Biochemist: An exposed phenylalanine, flanked by a ridge of isoleucine and valine, marks this site on a predicted alpha/beta superfamily hydrolase from Nannocystis.

The target reads: MPGCYPPRASVHDRIHIFGVFQIPWLKGARPVRVYVPPDTGAPPPVLYMFDGQNIFEDEPSHSGGWYLHHAARDLCARGGTAPLIVGIDHGGIHRMRELSPFRMRQRGQAPHLVRWIVDELQPQIRRAFDVRHDLAGTAVGGSSLGGLAALYAHWHRPDVFGAALCMSPSFWVAREKMLKFVSERKNPPVSRLYLDAGGNEPRVRPSTERMVKLLRGRGYGPDKLRWVFDPGAVHHESAWRRRAPGALEFLFA

The starting 63-residue minibinder reads: MKLEYTVEPDGTIKIKVIDPKDVEEELRELLKKHGVKEEAQNIIIELVKNYGINEITIPPKKY

Each mutation goes into the best binder so far, the incumbent. What evidence do we have?

Structural biologist: Every structure and outcome here is computed, and none is measured.

Biochemist: Take glutamate 39 to leucine, in the binder's second helix. The glutamate rests on target Ala29 and hydrogen-bonds to its backbone. True or false: this design binds less tightly than the incumbent.

Structural biologist: True, predicted binding is far weaker, with no reliable bound arrangement. Leucine's side chain cannot make that hydrogen bond, which may be the reason.

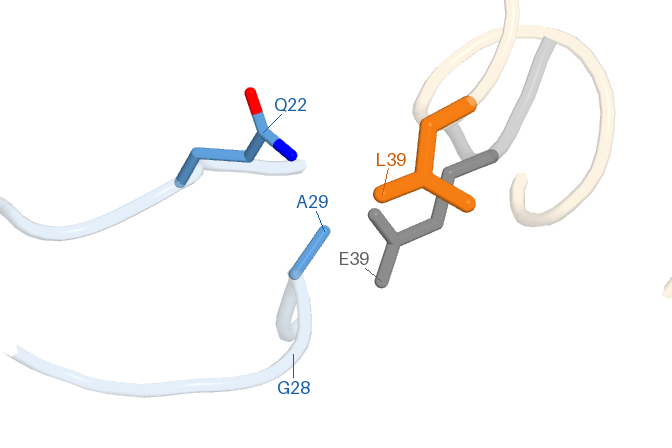
Glutamate 39 to leucine, with the old side chain gray, the new one orange, and target Gln22, Gly28 and Ala29 blue. Dashes in these pictures mark polar contacts in a single prediction; a bond that most other predictions lack is treated as absent in the text.

Biochemist: Binder Ile53, in a loop, lies against target Ile17. Can isoleucine 53 to lysine out-bind the incumbent?

Structural biologist: No, it is predicted to fall far short, and its placement is uncertain. A charge is probably unwelcome against that hydrophobic side chain.

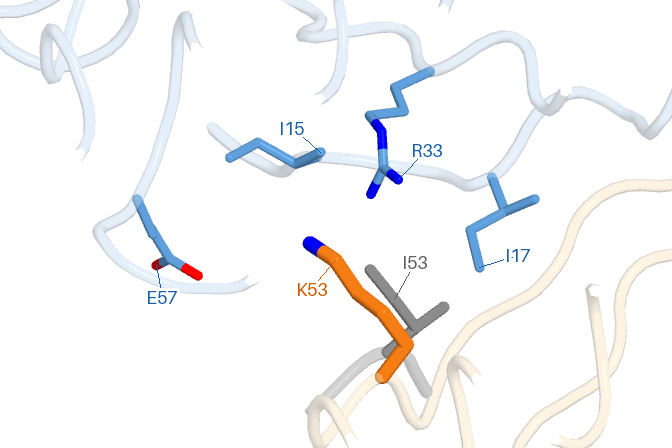
Isoleucine 53 to lysine, with target Ile15, Ile17 and Arg33.

Biochemist: Binder Pro59, also in a loop, touches target Phe18 and Phe21. Can I order proline 59 to isoleucine without worrying about losing binding?

Structural biologist: No, binding is expected to drop, and no clear complex emerges. Proline's compact, rigid ring may suit those aromatics in a way that hydrophobicity alone cannot.

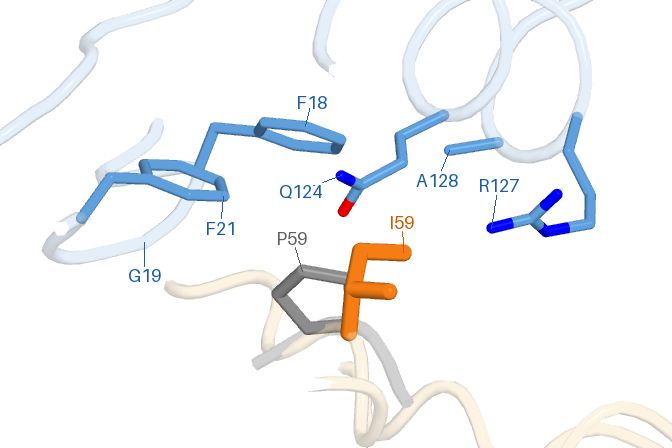
Proline 59 to isoleucine, with target Phe18, Phe21 and Gln124.

Biochemist: Isoleucine 44 to glutamine changes a second-helix residue that meets target Val20. True or false: it weakens binding.

Structural biologist: True, and greatly, in the prediction. The binder finds no dependable position, perhaps because an amide is a poor partner for valine.

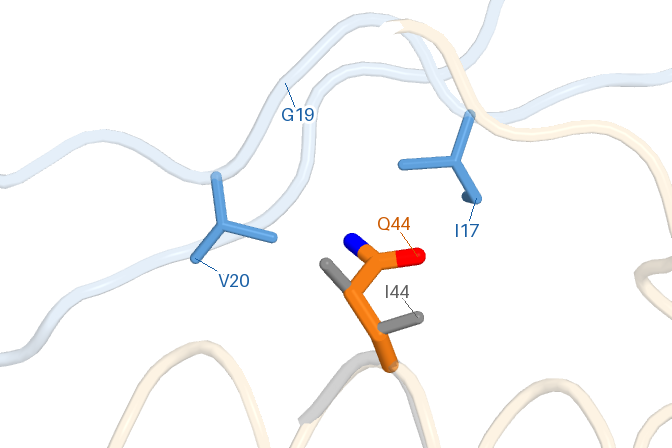
Isoleucine 44 to glutamine, overlaid on the incumbent's pose, with target Ile17, Gly19 and Val20.

Biochemist: Back to the binder proline against target Phe18 and Phe21. Can proline 59 to arginine beat the incumbent?

Structural biologist: No, modelled binding is far worse, without a convincing fit. A long, charged chain presumably cannot reproduce the ring's packing.

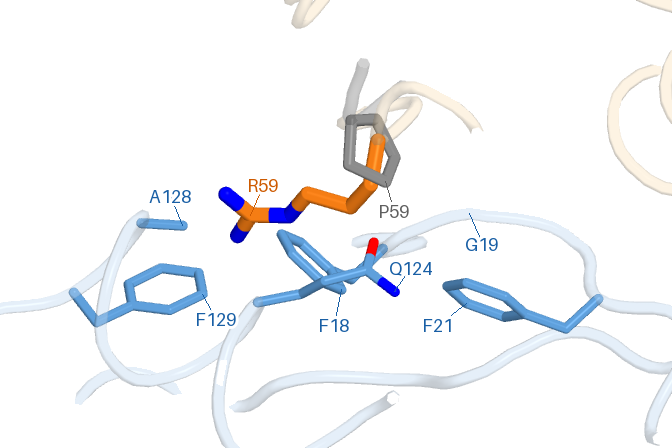
Proline 59 to arginine, overlaid on the incumbent's pose, with target Phe18, Phe21 and Phe129.

Biochemist: Can I safely order isoleucine 44 to valine, at the contact with target Val20?

Structural biologist: No, predicted binding drops steeply and the docking becomes unreliable. Since glutamine also fails, the position seems to need isoleucine's reach as well as its hydrophobicity.

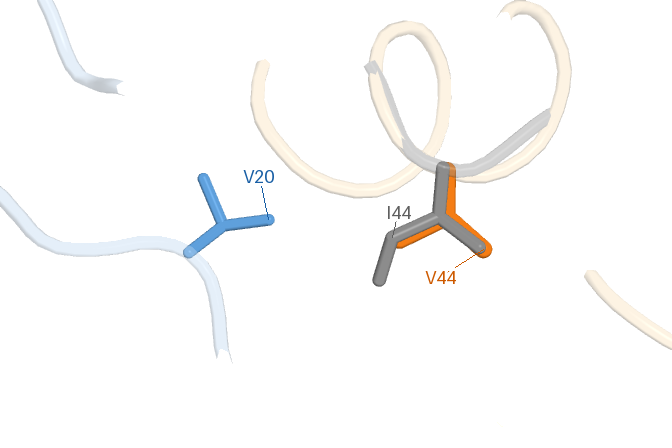
Isoleucine 44 to valine, overlaid on the incumbent's pose, with target Val20.

Biochemist: Glutamate 39 to tyrosine replaces the side chain bonded to target Ala29's backbone. True or false: this design binds less tightly.

Structural biologist: True, much less tightly by prediction, with no settled placement. Like leucine, tyrosine apparently cannot stand in for the carboxylate.

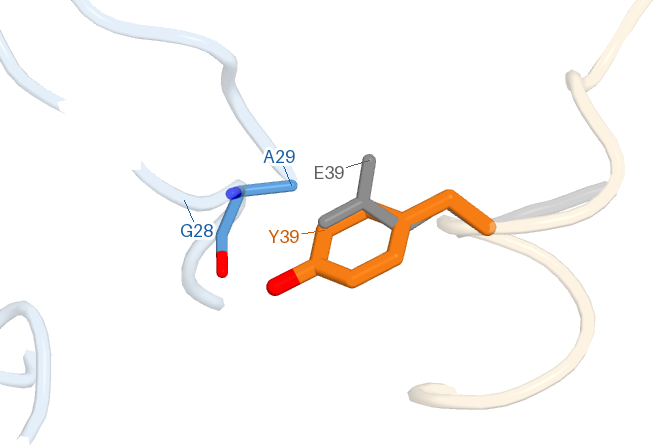
Glutamate 39 to tyrosine, overlaid on the incumbent's pose, with target Gly28 and Ala29.

Biochemist: Lys62, in the binder's tail, only grazes target Glu120. Can lysine 62 to arginine out-bind the incumbent?

Structural biologist: No, it falls far short in the prediction and gives no trustworthy complex. So slight a contact doesn't explain that. The starting design remains the incumbent.

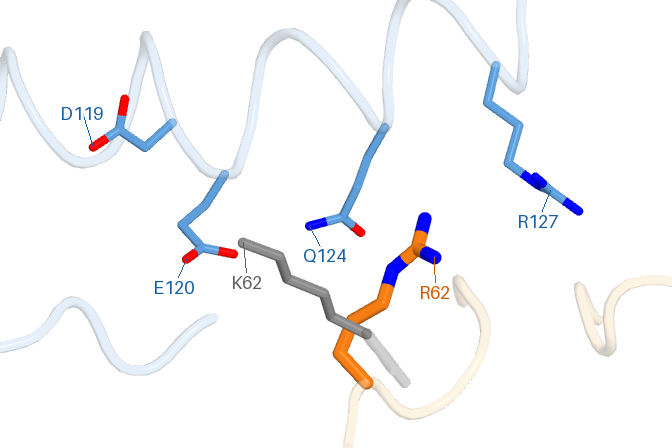
Lysine 62 to arginine, overlaid on the incumbent's pose, with target Glu120, Gln124 and Arg127.

Biochemist: Glu55, on the binder's third strand, touches target Arg14 and His16, forms a salt bridge with that arginine, and pairs its backbone with target Ile17. Can I order glutamate 55 to histidine without losing binding?

Structural biologist: Yes, binding is expected to improve, so this becomes the incumbent. Histidine gives up target Arg14 but keeps the other contacts. Elsewhere, binder Ile44 reaches target Ile17, binder Ile53 meets target Arg33, and binder Gly52's backbone hydrogen-bonds to target His12. Closer seating may outweigh the lost salt bridge.

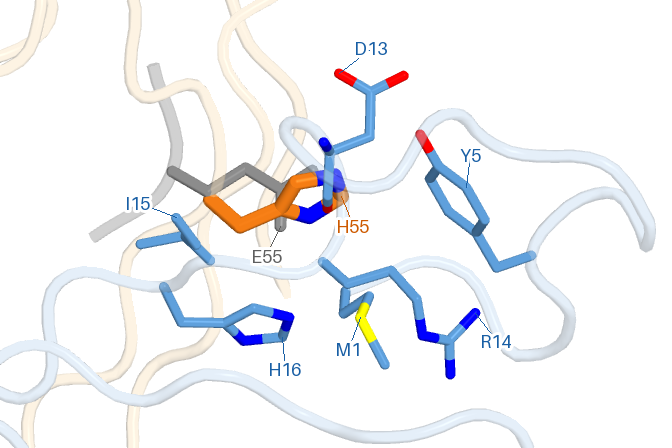
Glutamate 55 to histidine, with target Arg14, Ile15 and His16.

Biochemist: That histidine leans on target His16 and shares a backbone bond with target Ile17. True or false: histidine 55 to threonine binds less tightly than the incumbent.

Structural biologist: False; it is predicted to bind more tightly, and it is carried forward. The contacts are unchanged, so they don't explain the gain. Threonine's branched side chain favors strands, which might steady the pairing.

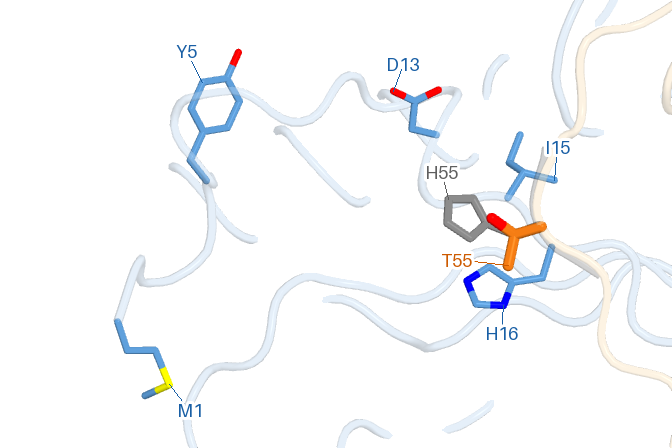
Histidine 55 to threonine, with target Asp13, Ile15 and His16.

Biochemist: Threonine now holds those contacts with target His16 and Ile17. Can threonine 55 to glutamine out-bind it?

Structural biologist: No, its computed binding falls short. Glutamine keeps both contacts and adds a hydrogen bond to target Asp13's backbone, but binder Gly52 loses its bond to target His12. The longer side chain may shift the neighboring loop.

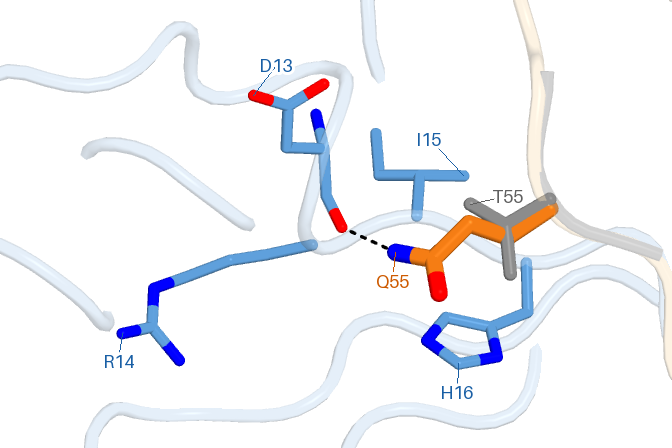
Threonine 55 to glutamine, with target Asp13, Arg14 and His16.

Biochemist: In this incumbent, binder Pro59 touches target Gln124 as well as Phe18 and Phe21. Can I order proline 59 to arginine on this background without worry?

Structural biologist: No, a large loss is predicted, again with no credible bound position. The preference for proline seems to survive the change along the strand.

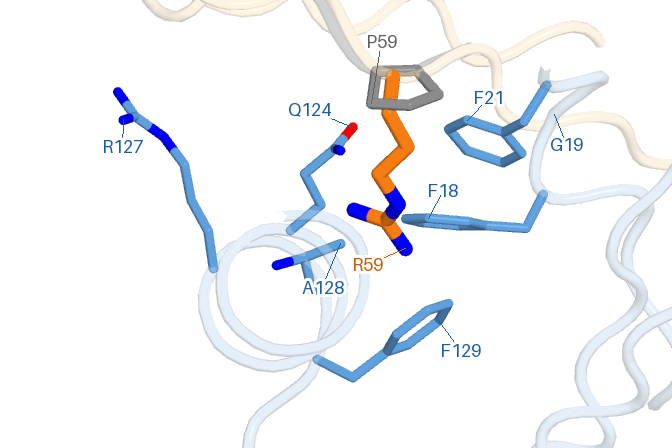
Proline 59 to arginine, overlaid on the incumbent's pose, with target Phe18, Phe21 and Gln124.

Biochemist: Ile43, in the binder's second helix, nestles among target Val20, Ala29 and Pro31. True or false: isoleucine 43 to phenylalanine loosens binding.

Structural biologist: True, modelled binding is far weaker, and the complex is poorly defined. The ring is probably too bulky for that niche.

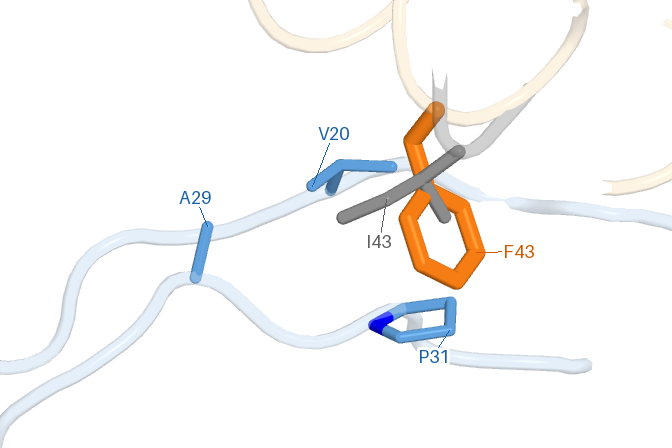
Isoleucine 43 to phenylalanine, with target Val20, Ala29 and Pro31.

Biochemist: Thr57, on the binder's third strand, lies against target Phe18 and makes a backbone bond with target Ile17. Can threonine 57 to isoleucine out-bind the incumbent?

Structural biologist: Yes, it is predicted to, and it takes over. Isoleucine contacts target His16, Phe18 and Phe129, while its backbone pairs with target Ile17 and Gly19. Binder Thr55 gains a hydrogen bond to target His16, though binder Leu47 loses touch with target Arg33. Isoleucine likely preserves the strand-friendly branching while covering more of the aromatic patch.

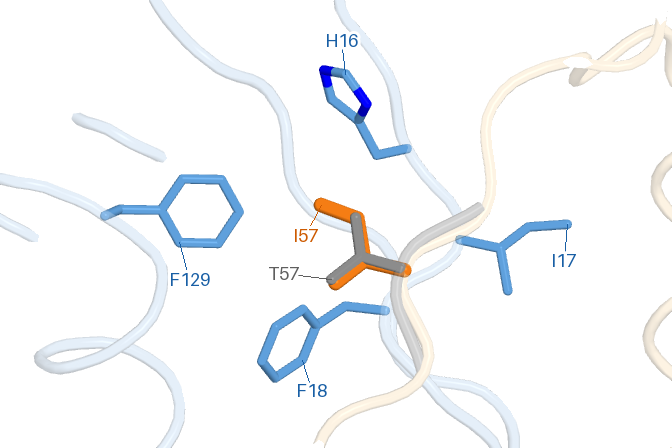
Threonine 57 to isoleucine, with target His16, Ile17, Phe18 and Phe129.

Biochemist: Binder Glu39 still rests on target Ala29 and bonds to its backbone. Can I order glutamate 39 to aspartate without losing binding?

Structural biologist: Yes, predicted binding holds about steady, though the incumbent stays. Aspartate only brushes target Ala29, and binder Leu47 regains target Arg33. So the hydrogen bond looks dispensable here. Leucine and tyrosine, tried on the starting design, may instead have suffered from lacking the charge.

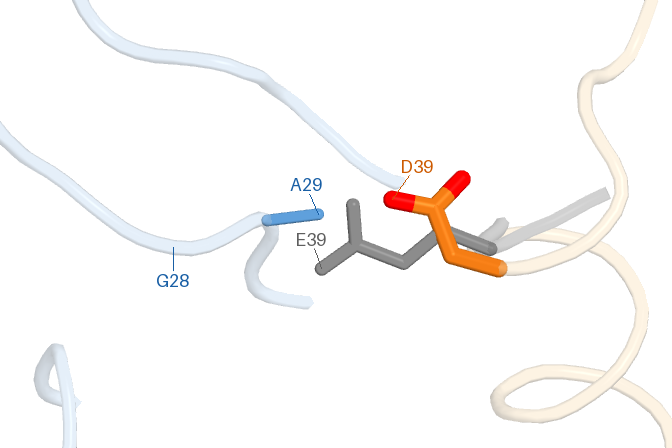
Glutamate 39 to aspartate, with target Gly28 and Ala29.

Biochemist: Which design comes out best overall?

Structural biologist: The one carrying glutamate 55 to threonine and threonine 57 to isoleucine. Its predicted binding is far better than the starting design's, and its interface is modelled with confidence.

It reads: MKLEYTVEPDGTIKIKVIDPKDVEEELRELLKKHGVKEEAQNIIIELVKNYGINTIIIPPKKY

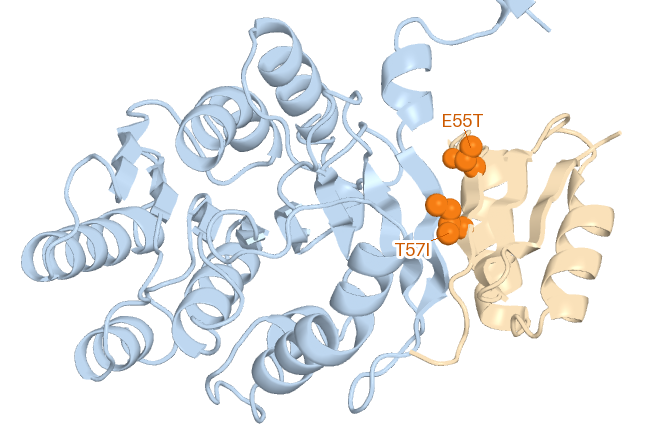
The final complex, with the target pale blue, the binder pale orange, and the changed binder side chains, Thr55 and Ile57, as orange spheres.

Biochemist: So what does this target want from a binder?

Structural biologist: The predictions favor a strand whose backbone pairs with target Ile17 and Gly19. Along that stretch of the binder, they prefer a small, branched, polar threonine at 55 beside target His16, a hydrophobic isoleucine at 57 over target Phe18 and Phe129, and proline at 59 against target Phe18 and Phe21.

They also favor aliphatic side chains over target Ile17, Val20 and Pro31, supplied by binder Ile43, Ile44 and Ile53, along with Leu47, which is never varied. Binder position 39, near target Ala29, does best with an acid of either length.

In the binder, they argue against an aromatic at 43, a shorter or polar residue at 44, lysine at 53, and replacing Pro59. They also caution against trusting a swap because it looks conservative, as with arginine at 62, or prizing a single salt bridge or hydrogen bond above the fit of the whole interface.